# Mutating a nanobody against a bacterial PIN domain protein

The surface this nanobody covered on its target, a bacterial PIN domain-containing protein, was made of several helices and the loops beside them, with hydrophobic side chains lying among polar ones.

Target sequence: MTGLDTNVLLRYLTQDDPAQFRRAAALIDEVVARGERCAIGVVVCCELVWVLRDKYGADRATVAGVLEAILRTTHFVVEDKDLVRRALEDYRRGPGDFADYLMGWRNRRAGCESTATFDRALKGSDLFVLL

Starting nanobody: QVQLVESGGGLVQAGGSLRLSCAASGFTFSIYPMWWYRQAPGKEREWVAAISFIGNRTWYADSVKGRFTISRDNAKNTVYLQMNSLKPEDTAVYYCNVKLLLGDGPLTEYWGQGTQVTVSA

Structure prediction before any mutation:
Amino acid sequence: MTGLDTNVLLRYLTQDDPAQFRRAAALIDEVVARGERCAIGVVVCCELVWVLRDKYGADRATVAGVLEAILRTTHFVVEDKDLVRRALEDYRRGPGDFADYLMGWRNRRAGCESTATFDRALKGSDLFVLL
Amino acid sequence: QVQLVESGGGLVQAGGSLRLSCAASGFTFSIYPMWWYRQAPGKEREWVAAISFIGNRTWYADSVKGRFTISRDNAKNTVYLQMNSLKPEDTAVYYCNVKLLLGDGPLTEYWGQGTQVTVSA
Repeated sequence: MTGLDTNVLLRYLTQDDPAQFRRAAALIDEVVARGERCAIGVVVCCELVWVLRDKYGADRATVAGVLEAILRTTHFVVEDKDLVRRALEDYRRGPGDFADYLMGWRNRRAGCESTATFDRALKGSDLFVLL
Repeated sequence: QVQLVESGGGLVQAGGSLRLSCAASGFTFSIYPMWWYRQAPGKEREWVAAISFIGNRTWYADSVKGRFTISRDNAKNTVYLQMNSLKPEDTAVYYCNVKLLLGDGPLTEYWGQGTQVTVSA
């Protein structure tokens, strides 16, 4: 199993650098040809969201579509997939950032009653307590 | 089922213009870059233009730079190719293309059936 860093995944998704796209595609194809899968970490998911919004100007709906497509990709193993999916649902419904919702779910799984925050965008989520 | 349907081709005199459309369905159009290719009789299929998934970045083959403009409308799931200052060497079947990288199965390229562009001298 091969882990993908954010830049490799980004070049594969955006196809905006032909040389790096070909190399990323060749790697992923080789991994799949061996009967293996690629690992996508939660840090990679969060960095990807940031880059798509900040560098590529993607709106929230587009970012949510990319994350959904990643979660549906059968040759990807997404770290904490169930929590990533819950955070994606929150991201679609509320104004908070994806990484914050994911942090809240990971803290809940770790046994936290809530996550303390100063971010008023999170006040609609039962994962958080606003200070 | 992925479907790409090109339209807008035809016969035009050199120096004229045409606008091609490609209607897409069966996948999440707004998260994929889109591509135009062409194939002249007796030649290999060649890349013409590409557009990023948002539509804010575009790329062109040297042979069409300054004459062709690619654009997209994500609300209509449609990509366009505006072709100006057409030359007889632009005569070809034009194809739109998408490379599906996410979801079930391996990387798969999809092609439309093509639309004929004929530029007379």

Numbering ran sequentially along each chain, not by an antibody scheme. All structures and binding effects were computed, and none was measured. Every mutation was in the nanobody, and each trial was compared with the parent sequence, the best design up to that point.

## The target's Tyr56 patch and the CDR3 contacts

Trial 1 combined Phe53Trp with Lys99Arg and gave a large predicted loss. In CDR2, Phe53 had rested against the target's Leu52, Tyr56 and Thr62, while Lys99 in CDR3 had touched Gln15 and Phe21 and made a backbone hydrogen bond with Gln15. The mutant could not be placed reliably on the target. Tryptophan may have been too bulky, but this pair did not separate the two effects.

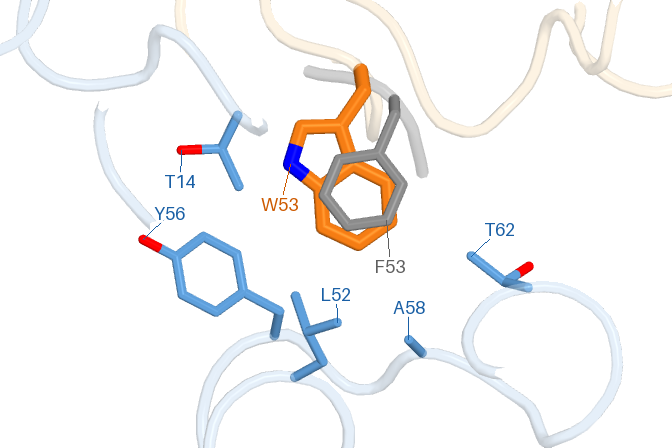
Phe53Trp near target Leu52, Tyr56 and Thr62, with the old side chain gray, the new one orange and target residues blue. Throughout, dashed lines are the polar contacts of just the one model drawn; the text counts only contacts that most of the models share.

Trial 2, Leu102Tyr with Gly103Pro, ranked lower. Leu102 had filled a hydrophobic site formed by the target's Leu13, Ala69 and Phe76, whereas tyrosine only grazed Thr73 and His75. Backbone hydrogen bonding at position 103 moved from target Thr73 to Thr74, which perhaps did not make up for the vacated site.

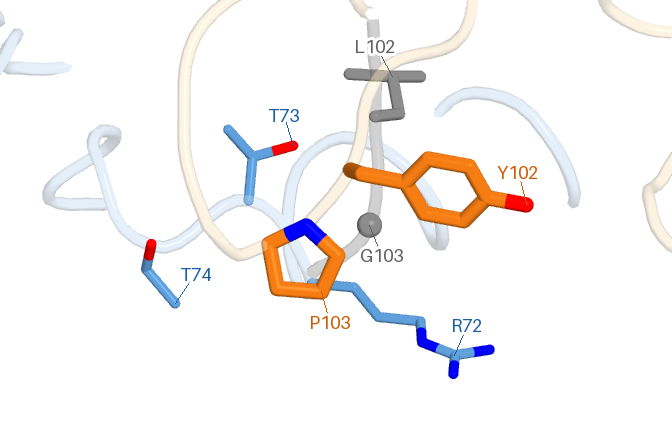
Leu102Tyr and Gly103Pro near target Arg72, Thr73 and Thr74, with the old binder laid onto the new pose.

With Ile31Thr, Pro33Ser and Leu101Phe in trial 3, computed binding went down. Ile31 in CDR1 had covered the target's Gly65 and Val66, but threonine just brushed Thr62. Ser33 exchanged proline's contact with Gln15 for a hydrogen bond to the Thr14 backbone. Phe101 kept Tyr12 and Leu13 and reached Ala69, but lost Gln15 and Phe21. Any of the three could have been responsible.

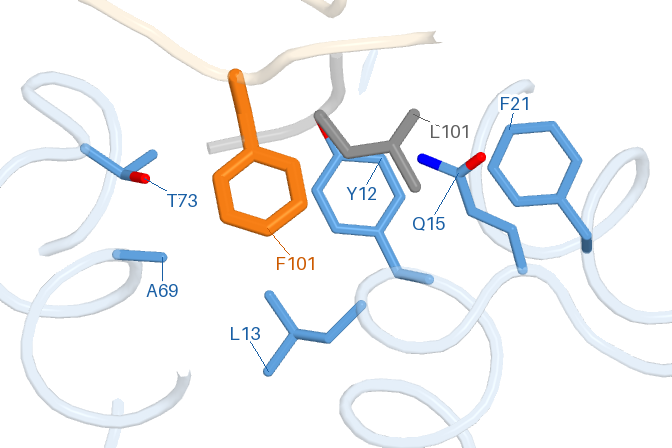
Leu101Phe among target Tyr12, Leu13, Gln15, Phe21 and Ala69.

Trial 4 brought together Phe53Leu, Ile54Val and Lys99Arg, and was predicted to bind better. Leu53 touched the target only lightly, and Val54 kept Gly57 and Ala58 while giving up Tyr56. Arg99 preserved lysine's contacts and added a hydrogen bond to Gln15, whose amide suits a guanidinium donor. The binder's Leu107 also reached Gln15. No single mutation could be credited, though arginine's presence here pointed to tryptophan as the likelier problem in trial 1. This became the parent sequence.

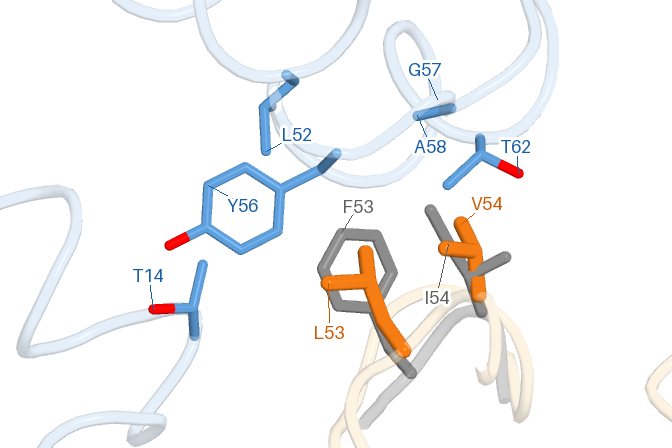
Phe53Leu and Ile54Val beside target Tyr56, Gly57, Ala58 and Thr62.

## CDR1, CDR2 and the edge by target Thr74

In trial 5, Ile31Asn, Pro33Ala and Leu53Trp were strongly disfavored by the calculation. Ile31 had lain across the target's Thr62, Gly65 and Val66, and Pro33 against Thr14 and Gln15. The mutant had no dependable binding pose, echoing the earlier design with Trp53, although the CDR1 changes could also have contributed.

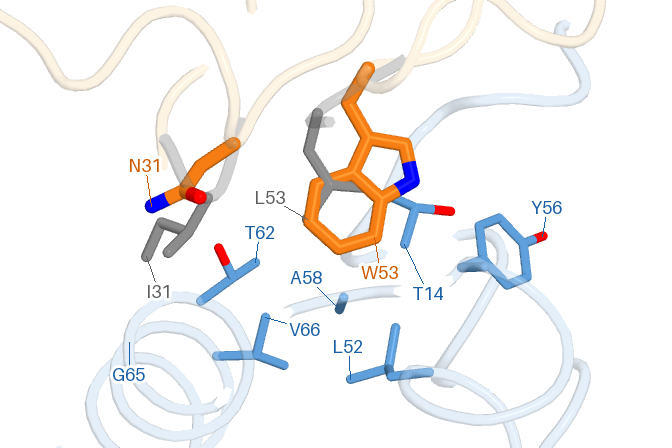
Leu53Trp and Ile31Asn near target Tyr56, Thr62, Gly65 and Val66.

Trial 6 made only Asn56Asp and ranked far lower. The binder's Asn56 had hydrogen-bonded to the backbone of the target's Tyr56, and no convincing pose emerged after the swap. Aspartate is similar in size but lacks the amide donor, so a lost bond or the added negative charge may explain the result.

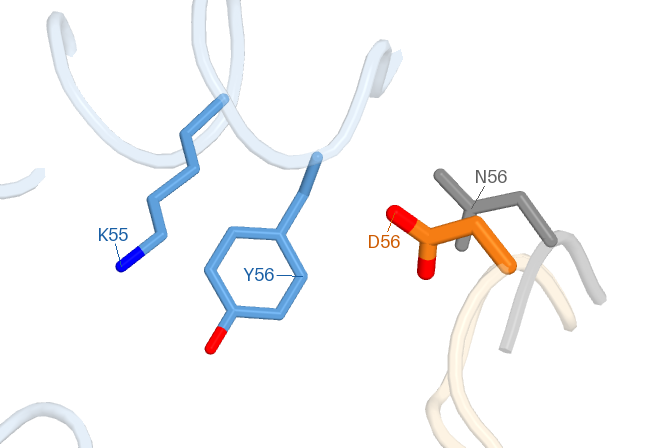
Asn56Asp beside target Lys55 and Tyr56.

Tyr32His and Asp104Leu, in trial 7, sent computed binding down sharply. Both sites were peripheral: His32 lost tyrosine's faint contact with target Ala69, and Leu104 skimmed Thr74. However, the Gly103 hydrogen bond to Thr74 disappeared, as did the contacts of Pro106 with Asp29 and Leu107 with Gln15, suggesting that CDR3 had shifted.

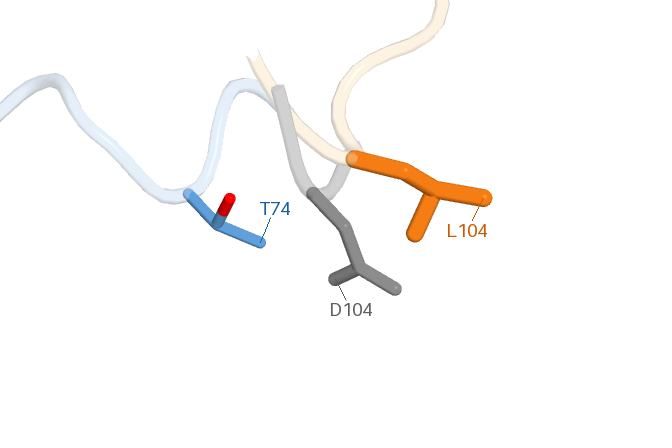
Asp104Leu next to target Thr74.

Trial 8, Pro33Asn alone, produced a large predicted loss. Asparagine hydrogen-bonded to the target's Thr14 backbone but no longer touched Gln15, and Arg99 lost both its hydrogen bonds to that residue. The new bond apparently came at the expense of the arrangement around Gln15.

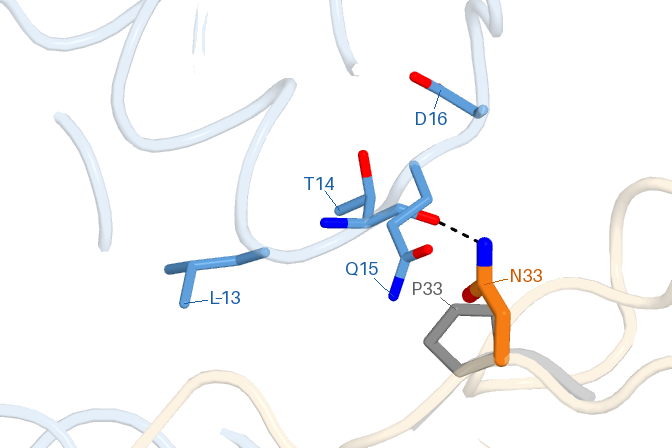
Pro33Asn beside target Leu13, Thr14, Gln15 and Asp16.

## Around target His75, Thr14 and the Gly65 helix

Trial 9 introduced Gly105Lys and ranked higher. Like glycine, lysine made only glancing contact with the target's His75, while neighboring Pro106 moved from Asp29 to Val32, a better hydrophobic match for its ring. A change in loop shape may have helped, since lysine's own contacts did not explain the result. Lys105 joined the parent sequence.

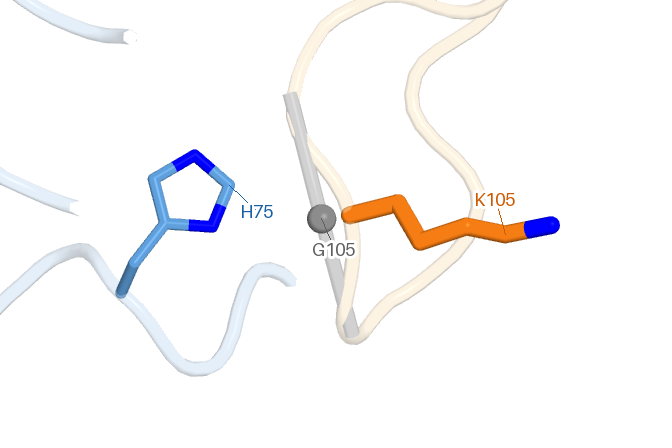
Gly105Lys next to target His75.

Pro33Thr, in trial 10, was predicted to bind much worse. Like serine and asparagine, threonine bonded to the target's Thr14 backbone and gave up Gln15. Arg99 lost a hydrogen bond to Gln15, and Leu107 lost contact with it too. Proline's compact, rigid ring seemed to matter more than an extra polar bond.

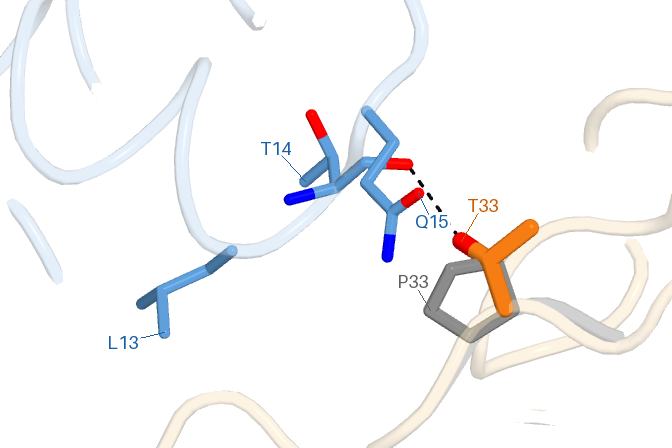
Pro33Thr beside target Leu13, Thr14 and Gln15.

In trial 11, Ile31Gln caused a steep fall in computed binding. Of the target's Thr62, Gly65 and Val66, glutamine retained only Gly65. Glycine leaves a shallow hollow on a helix, which a branched hydrophobic side chain probably covered better than a flexible amide.

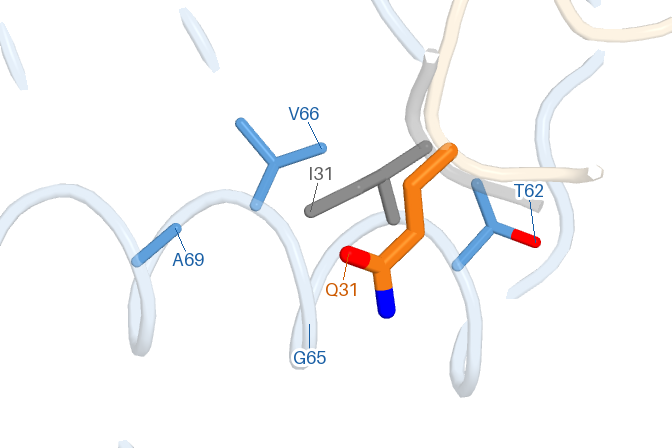
Ile31Gln against target Thr62, Gly65, Val66 and Ala69.

Trial 12 combined Ile31Leu, Val54Ile and Lys105Glu, and was heavily disfavored by the calculation. Leu31 lost target Val66, Ile54 regained Tyr56, and Glu105 still only grazed His75. Pro106 left Val32 and Leu107 left Gln15. The altered shape at 31 and the reversed charge at 105 were both plausible causes, but neither was isolated.

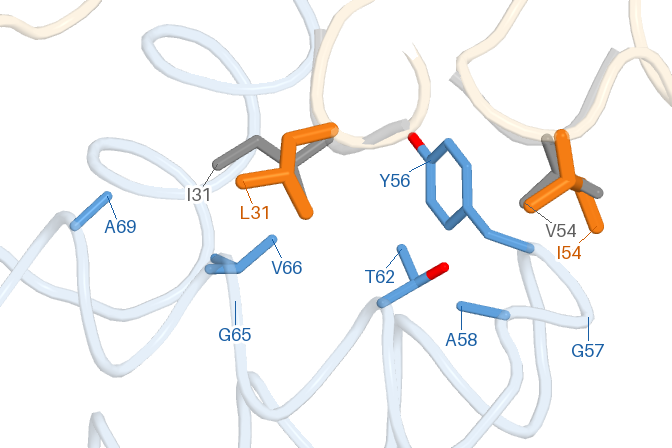
Ile31Leu and Val54Ile near target Tyr56, Gly57, Ala58, Thr62, Gly65 and Val66.

## Target Gln15 and the rim of the interface

Trial 13, Leu53Ile with Arg99Gln, ranked far lower. Ile53 remained loosely engaged, near the target's Leu52 and Thr62. Gln99 kept Phe21 but lost every interaction with Gln15, and Leu107 lost Gln15 as well. The shorter, neutral side chain at 99 was the more obvious suspect.

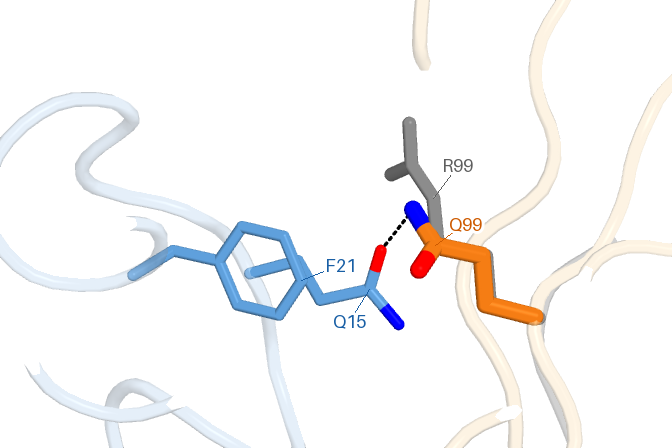
Arg99Gln beside target Gln15 and Phe21.

Tyr32Gly and Pro33Gly gave a large predicted loss in trial 14. Tyrosine's light touch on target Ala69 and proline's contacts with Thr14 and Gln15 gave way to a complex that could not be modelled with confidence. Consecutive glycines may have left CDR1 too flexible.

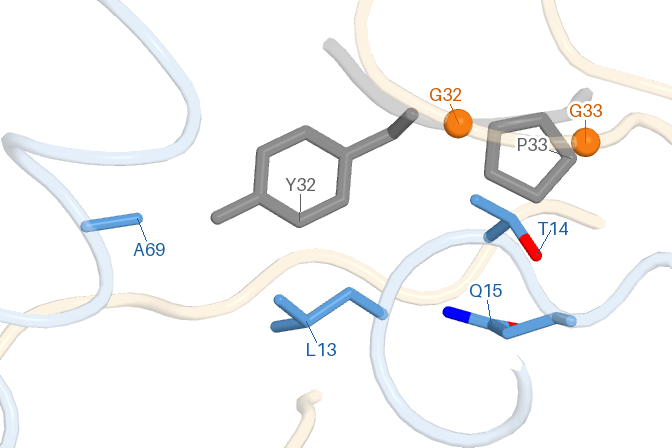
Pro33Gly and Tyr32Gly near target Thr14, Gln15 and Ala69.

Trial 15 made Ser30Ala, Leu53Phe and Pro106Tyr, and was predicted to bind far worse. Ala30, like serine, hardly reached target Thr62. Phe53 recovered its original contacts, and Tyr106 added His75 to Val32. Meanwhile Ile31 lost Thr62, Pro33 lost Thr14, and Arg99 lost its backbone hydrogen bond with Gln15. The larger rings may have displaced those neighbors.

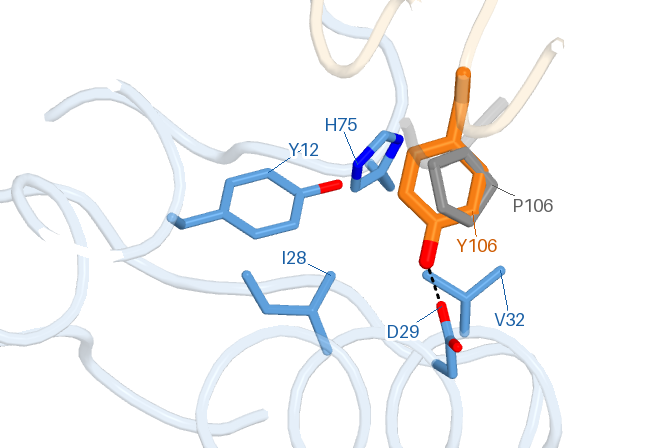
Pro106Tyr near target Asp29, Val32 and His75.

Trial 16 paired Ser30Lys with Leu100Val for a predicted gain. Where serine had just brushed the target's Thr62, the longer lysine lay against Ala61. Position 100 made no consistent target contact as either residue, though it could have influenced CDR3's shape. Both mutations were kept.

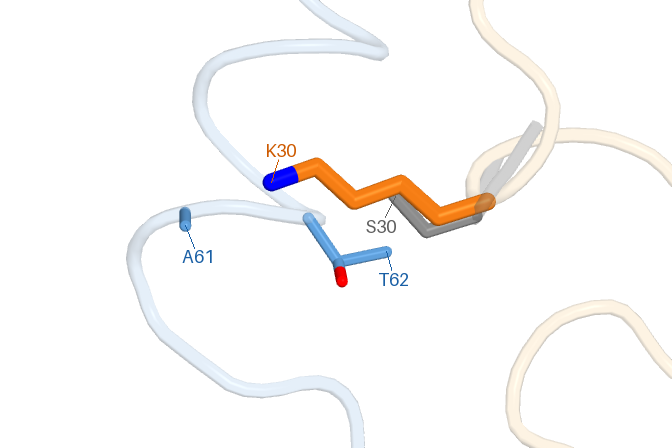
Ser30Lys beside target Ala61 and Thr62.

## The assembled interface

The best design overall came from trial 16 and carried Ser30Lys, Phe53Leu, Ile54Val, Lys99Arg, Leu100Val and Gly105Lys. It ranked far above the start, with a confidently predicted interface.

Final nanobody: QVQLVESGGGLVQAGGSLRLSCAASGFTFKIYPMWWYRQAPGKEREWVAAISLVGNRTWYADSVKGRFTISRDNAKNTVYLQMNSLKPEDTAVYYCNVRVLLGDKPLTEYWGQGTQVTVSA

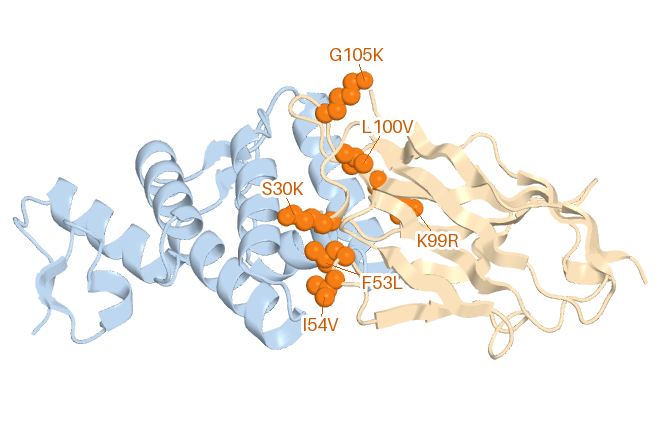
The whole final complex, with the target pale blue, the binder pale orange and side chains that differ from the start as orange spheres.

The predictions favored a binder built around the target's Gln15, with Arg99 hydrogen-bonding to it and Pro33, Trp35 and Leu107 surrounding it. Single mutations gave the clearest support for proline at 33, hydrophobic isoleucine at 31 over the Gly65 helix, neutral asparagine at 56, and lysine over glycine at 105.

Leu53, Val54, Arg99, Lys30 and Val100 were favored only in combinations. The final model also had Arg57 forming a salt bridge with target Asp16, Trp59 beside it, and the Gly103 backbone bonded to target Thr74.

The calculations argued against polar replacements at 31 or 33, aspartate at 56 and, less directly, tryptophan at 53. New local contacts were generally not favored when they came with a loss of the existing ones around Gln15.